Client: The target is ribonuclease T1 from Aspergillus: MLFNFKSIFLLVLAANAYASPISTAGDTALETRILEARAQYKDVDCNGKVFKADTLRSSISKAREVQGLKDQKKPGYSYPKPYGNDGGKMFPGASGLYEYPLNSPVYSGKGIPGSYRVIMTSNYGYKGALLHKGGNTFQKCINVEDKKKQEEEDAKKKKEESDRQSKEAKEANERKKHGKGGKR

The starting minibinder is: NLIAKFAGGDLTDDQFAEVARMRDRVDDMIHSVEFKIAKAKKNGSPAYDYYKARMASLETMYLQLEALLD

Structure prediction before any mutation:
């Protein structure tokens, strides 16, 4: 029967065909905007808890949905809600920020919010992720790639320091041998 | 008391706002207790079990208040 799933699929294909051949430049521009929007999301590490880029994106999409429910005068929702930006210290130069709980799976708008937050602009632009440290104190989550880079730099510095200390000890011992050759 | 007072009925606008404020206050208390749990765990404090029990009570209270707002 043409009313079934195949008929719906053919309708969607016909709509896509209208968009495809005539709006090829429009489809490319839309793809570019989607890719650019997704590129802002990176996996984050919140003091040992990792959230995937897709979870961050989905949490913002859910925040938009739940805000729509709040706008329909369904006032039982606490989130999304304004984020004070710790007096501008957390995200310098940013204002009009909002927070939504960051969970895996994605926070539905109900239940215990937990300690993690995704931060967004009034236009649902991703700004970052935060961890509650207690009370009204927050800590930024760190991009996993940046954390890996920092750990590699720290390991390199430790190796360089260890190598330098070993070299200095060896040179000091060699100087003692030259200066104390008959004594030892 | 607020939960028991409103358990069976529709809320007035003022009662709804009060329950919502209480839910948000309980959330703030949860964050405070979560910090104390993390500190007690790091320090090996015997208060860890006390704070864990307090957290369970606060989470229960949060969910009860939220149910009144649905």
């Amino acid at each position: 029967m043409l009313f079934n799933f195949k008929s719906i699929f053919l309708l969607v294909l016909a709509a896509n065909a209208y968009a495809s051949p005539i709006s090829t430049a429009g489809d490319t521009a839309l793809e570019t905007r989607i890719l650019e929007a997704r590129a802002q999301y990176k996996d984050v590490d919140c003091n040992g808890k990792v959230f995937k880029a897709d979870t961050l994106r989905s949490s913002i999409s859910k925040a938009r949905e739940v805000q729509g429910l709040k706008d329909q005068k369904k006032p039982g929702y606490s989130y999304p809600k304004p984020y004070g930006n710790d007096g501008g210290k957390m995200f310098p130069g940013a204002s009009g920020l909002y927070e939504y709980p960051l969970n895996s799976p994605v926070y539905s708008g109900k239940g215990i919010p937990g300690s993690y937050r995704v931060i967004m602009t009034s236009n649902y632009g991703y700004k970052g992720a935060l961890l509650h440290k207690g009370g009204n104190t927050f800590q930024k989550c760190i991009n996993v790639e940046d954390k890996k880079k920092q750990e590699e730099e720290d390991a390199k510095k430790k190796k360089e320091e260890s190598d330098r200390q070993s070299k200095e000890a060896k040179e000091a011992n060699e100087r003692k041998k030259h200066g104390k050759g008959g004594k030892r | 008391n607020l939960i028991a007072k409103f358990a069976g009925g529709d809320l007035t606008d003022d009662q709804f706002a009060e329950v919502a404020r209480m839910r948000d206050r309980v959330d703030d208390m949860i964050h405070s207790v979560e910090f104390k749990i993390a500190k007690a765990k790091k320090n090996g404090s015997p208060a860890y079990d006390y704070y864990k029990a307090r957290m369970a009570s606060l989470e229960t209270m949060y969910l009860q208040l939220e149910a009144l707002l649905d």

Consultant: Every structure and binding effect here is a prediction, and none of these binders has been made or tested.

Client: The first candidate swaps binder residues with R23Y and E66F. R23 hydrogen-bonds to the target's G76 backbone and touches S78, while E66 meets target K110 and bonds to the G111 backbone. What happens?

Consultant: The calculation strongly disfavors it and finds no reliable binding arrangement. Aromatic rings probably cannot reproduce those backbone bonds, though either swap could be responsible.

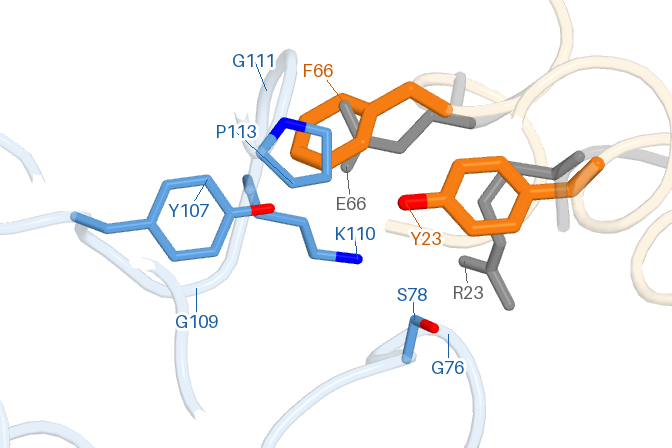
R23Y and E66F overlaid on the earlier pose near G76, S78, K110 and G111, with old side chains gray, new ones orange and target residues blue. The close-ups each come from a single predicted structure, whose polar contacts are dashed; the discussion ignores those that don't recur across predictions.

Client: What about R23K with E59D? The binder's E59 rests against target I112.

Consultant: Predicted affinity falls sharply, and the pose is uncertain. Both swaps preserve charge but shorten the side chain, so reach or hydrogen-bond geometry may matter.

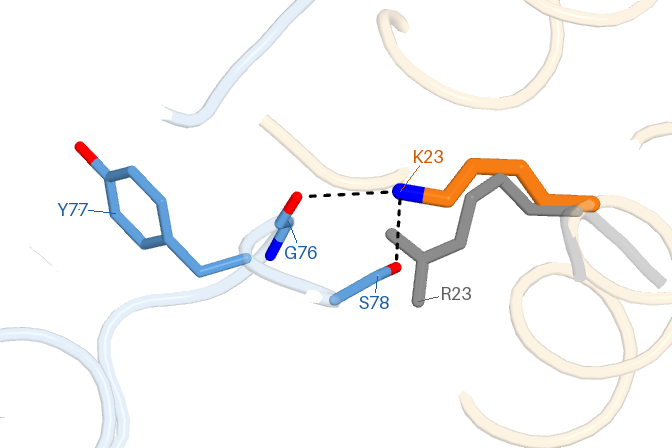
R23K beside target G76, Y77 and S78.

Client: And Y62L alone? That tyrosine lies against target G111, I112 and P113.

Consultant: It is much less likely to bind, by the model, with no dependable pose. A flat ring probably covers this loop in a way that branched leucine cannot.

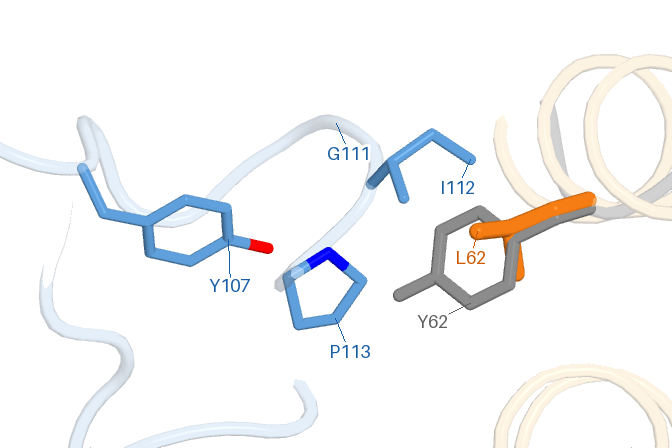
Y62L overlaid on the earlier pose near target G111, I112 and P113.

Client: Suppose we combine E34D, E59D and L69V. E34 hydrogen-bonds to target S115, E59 touches I112, and L69 grazes G76.

Consultant: This is expected to be a far weaker binder, and the model cannot place it reliably. Shortening all three may leave gaps, but their effects cannot be separated.

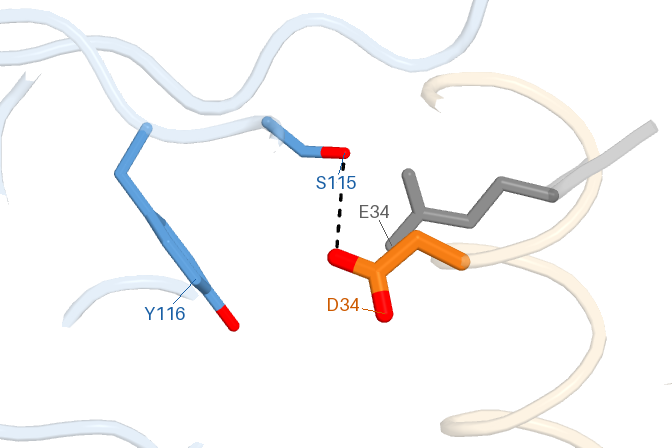
E34D near target S115 and Y116.

Client: How do R23Q, E59D and L63F fare? R23 meets target G76 and S78, E59 meets I112, and L63 sits against G111 and I112.

Consultant: Predicted affinity drops steeply, with no clear pose. E59D recurs in these losses, but always with other swaps, so it remains only a suspect.

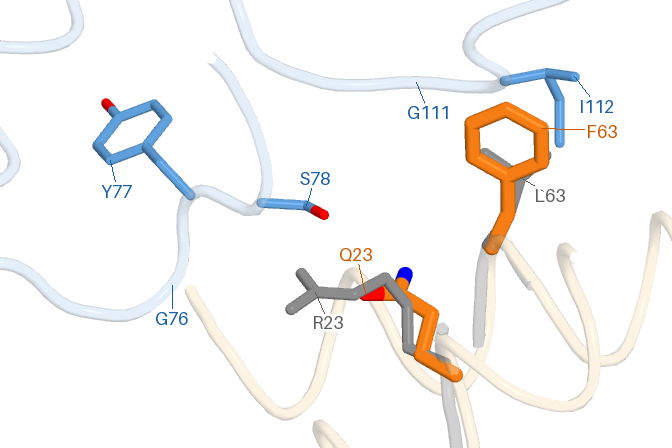
L63F and R23Q overlaid on the earlier pose near target G76, S78, G111 and I112.

Client: What of L63V and E66R, whose old residues line the target's K110 to I112 stretch?

Consultant: The pair is heavily disfavored by the calculation, and its placement is unresolved. Arginine would bring positive charge beside target K110, and valine may fall short of I112.

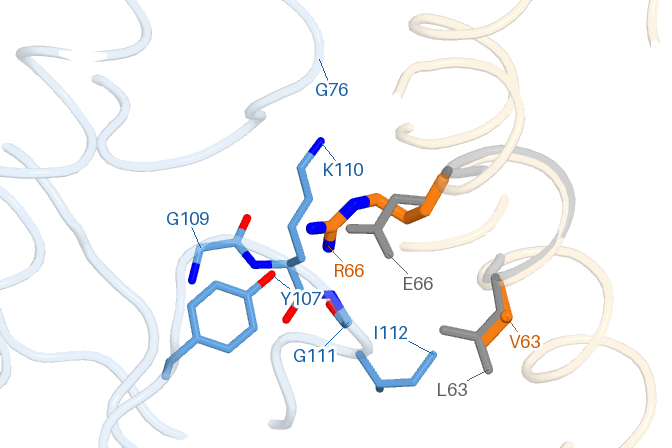
E66R and L63V overlaid on the earlier pose near target K110, G111 and I112.

Client: Now take I30M and E59Q. I30 has no consistent target contact, and E59 touches target I112.

Consultant: Predicted affinity rises, and this becomes the current lead. M30 reaches target I112, and Q59 keeps its contact there. Binder H31 also gains a hydrogen bond to target S115, while L63 loses touch with G111. Added nonpolar contact and less charge around the isoleucine could each help.

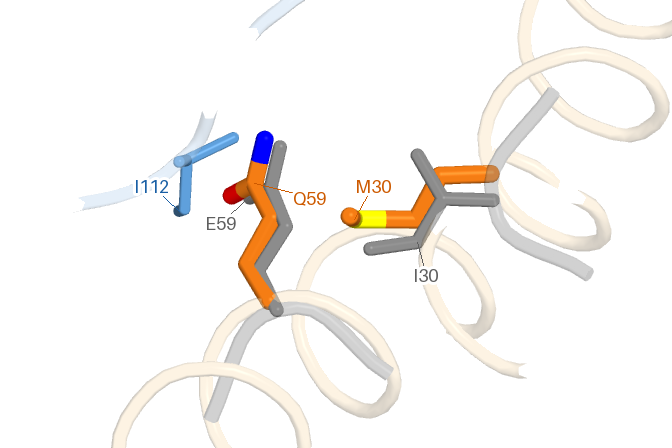
E59Q and I30M around target I112.

Client: What does H31M do to the current lead? The histidine hydrogen-bonds to target S115 and R117 and touches H132.

Consultant: The result is much more likely to bind, by the model, so M31 is carried forward. It gives up those hydrogen bonds but nestles against target S115 and H132, and binder D28 gains a bond to the target's G135 backbone. A flexible chain may settle here more easily than a rigid ring.

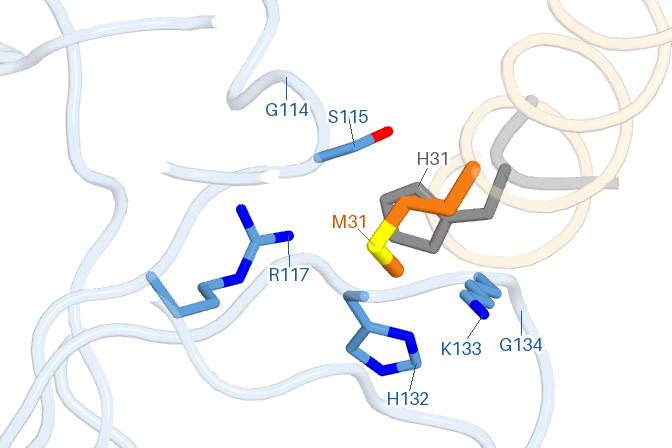
H31M among target S115, R117 and H132.

Client: Consider F16Y, D27F and Y62H. F16 touches target P75, D27 hydrogen-bonds to Y79 and forms a salt bridge with R117, and Y62 covers G111 through P113.

Consultant: The calculation disfavors this by a wide margin and gives no trustworthy pose. Phenylalanine cannot make aspartate's polar links, and histidine offers a smaller, more polar ring. No single swap can take the blame.

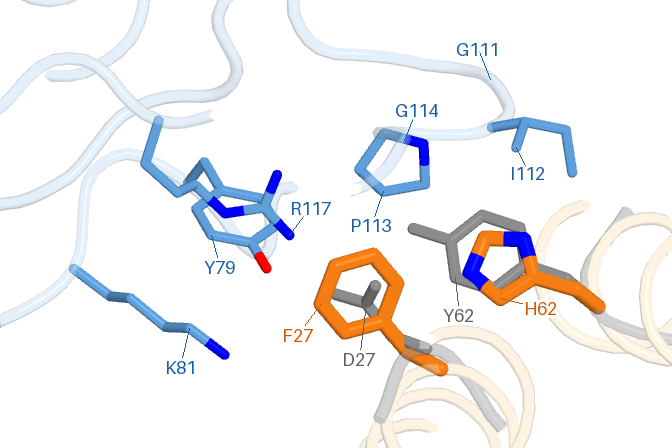
D27F and Y62H overlaid on the earlier pose near target Y79, R117, I112 and P113.

Client: And M31S, replacing the methionine against target S115 and H132?

Consultant: Predicted affinity is essentially unchanged, and the current lead keeps M31. Serine hydrogen-bonds to both target residues and still touches H132, perhaps offsetting its smaller surface. The earlier gain may therefore owe more to removing histidine than to adding a nonpolar chain.

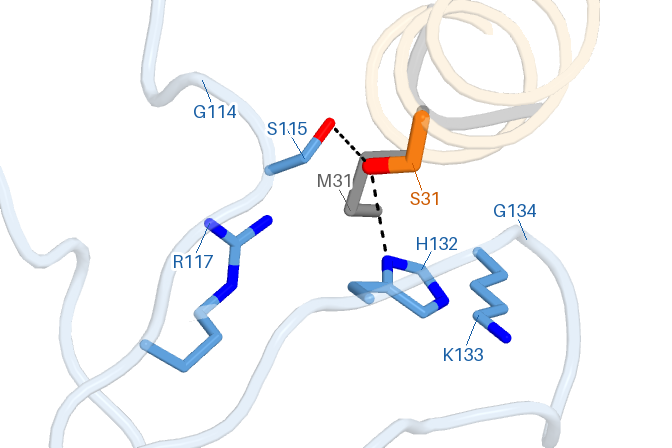
M31S near target S115 and H132.

Client: What about R23E, M31Q and E34T? R23 meets target G76 and S78, M31 meets S115 and H132, and E34 bonds to S115.

Consultant: A much weaker binder is expected, without a settled pose. Glutamate cannot donate arginine's hydrogen bond to the target backbone, which is one plausible cause among the three swaps.

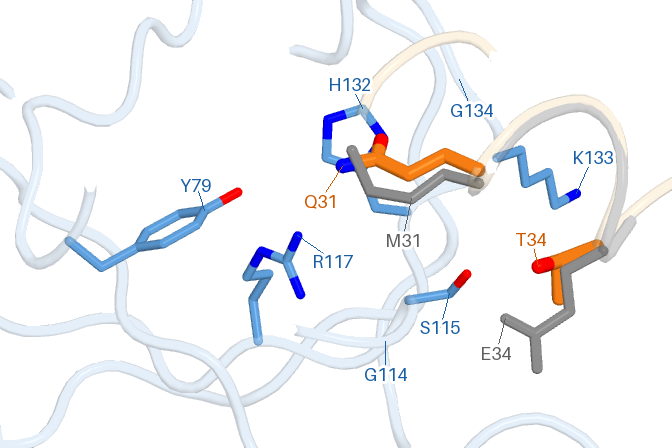
M31Q and E34T overlaid on the earlier pose near target S115, R117 and H132.

Client: How about F35M, L63F and L69I? In the current lead, the old residues touch target K133, I112 and G76, respectively.

Consultant: Predicted affinity falls a long way. Yet M35 touches target L131 and K133, F63 still meets I112, and I69 brushes P75 and G76. Binder Y62 even gains a bond to the target's G111 backbone. These contacts do not explain the loss.

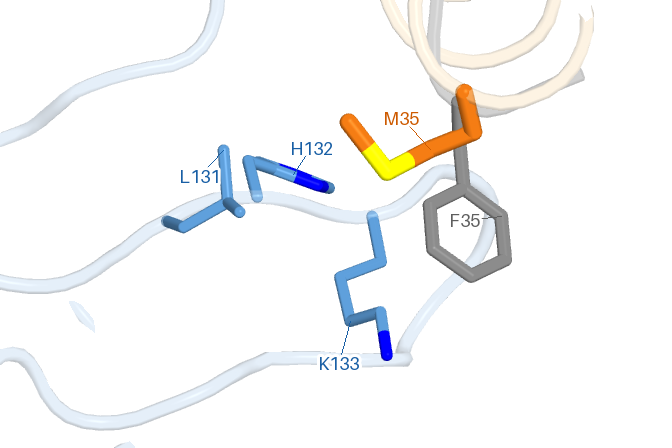
F35M beside target L131, H132 and K133.

Client: Take S32G, F35W and A38M. S32 skims target K133 and G134, F35 rests on K133, and A38 has no lasting contact.

Consultant: This is favored by the calculation and becomes the current lead. W35 spans target L131 and K133, M38 also reaches L131, and G32 stays at the fringe. Binder E34 loses its bond to target S115. Broader nonpolar coverage of this strand probably helps, although M35 also reached L131 in a disfavored candidate, and no swap earns the credit alone.

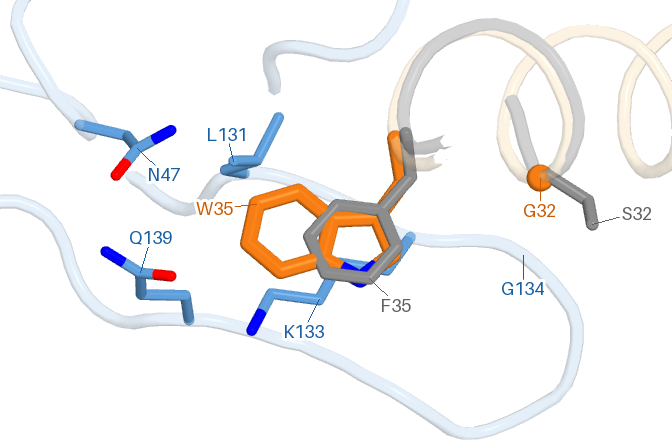
F35W and S32G near target L131, K133 and G134.

Client: What does Y62F do? The tyrosine now touches target I112 and P113.

Consultant: It is about as likely to bind, by the model, so Y62 stays. F62 covers target G111 through P113, and binder D27 picks up contact with P113. Set beside Y62L, this suggests that the ring matters and the hydroxyl is dispensable.

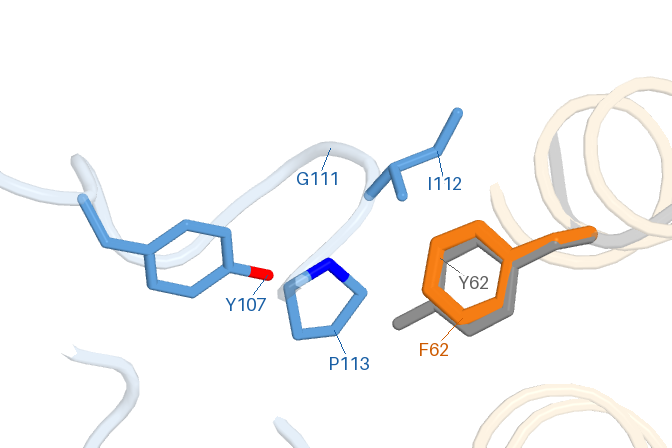
Y62F against target G111, I112 and P113.

Client: And R23V with D27A? R23 engages target G76 and S78, while D27 engages Y79 and R117.

Consultant: The calculation disfavors it, and the current lead stands. V23 makes no sustained contact, A27 only grazes target P113, and binder D24 loses its hydrogen bond to target S78. Dismantling this polar network is the likely cost.

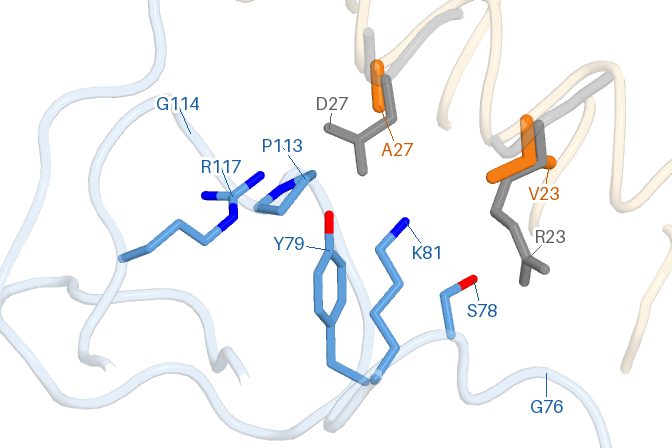
D27A and R23V near target G76, S78, Y79 and R117.

Client: Which design is best overall?

Consultant: The one carrying I30M, H31M, S32G, F35W, A38M and E59Q. It is expected to be a far stronger binder than the start, with a confidently modelled interface. Its sequence is: NLIAKFAGGDLTDDQFAEVARMRDRVDDMMMGVEWKIMKAKKNGSPAYDYYKARMASLQTMYLQLEALLD

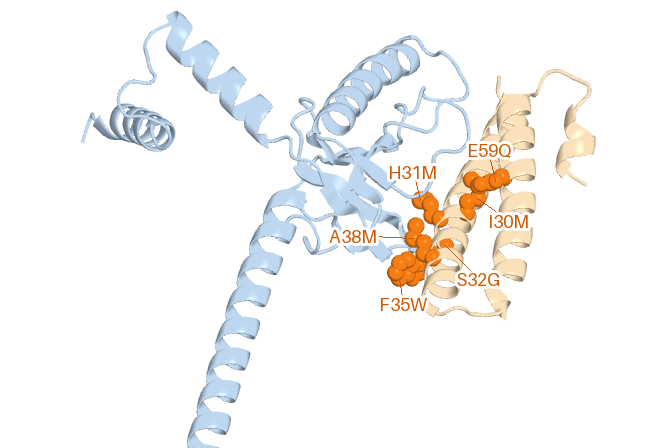
The final complex, with the target pale blue, the binder pale orange and side chains that differ from the start as orange spheres.

Client: So what does this target want from a binder?

Consultant: The predictions favor surrounding target I112 and P113 with uncharged side chains: M30, Q59, L63 and a tyrosine or phenylalanine at binder position 62. They also favor large nonpolar residues, W35 and M38, over the target's L131 to K133 strand. At binder position 31, methionine or serine suits target S115 and H132 better than histidine.

Polar contacts frame these patches. Binder R23 and D24 hold target G76 and S78, D27 pairs with Y79 and R117, and D28 bonds to the G135 backbone. Binder E66 and D70 supply acidic side chains beside target K110, while F16 rests on P75.

The clearest thing to avoid is leucine at binder position 62. Every candidate replacing R23, D27, L63 or E66, or carrying E59D, is also disfavored, though those warnings come only from combined swaps.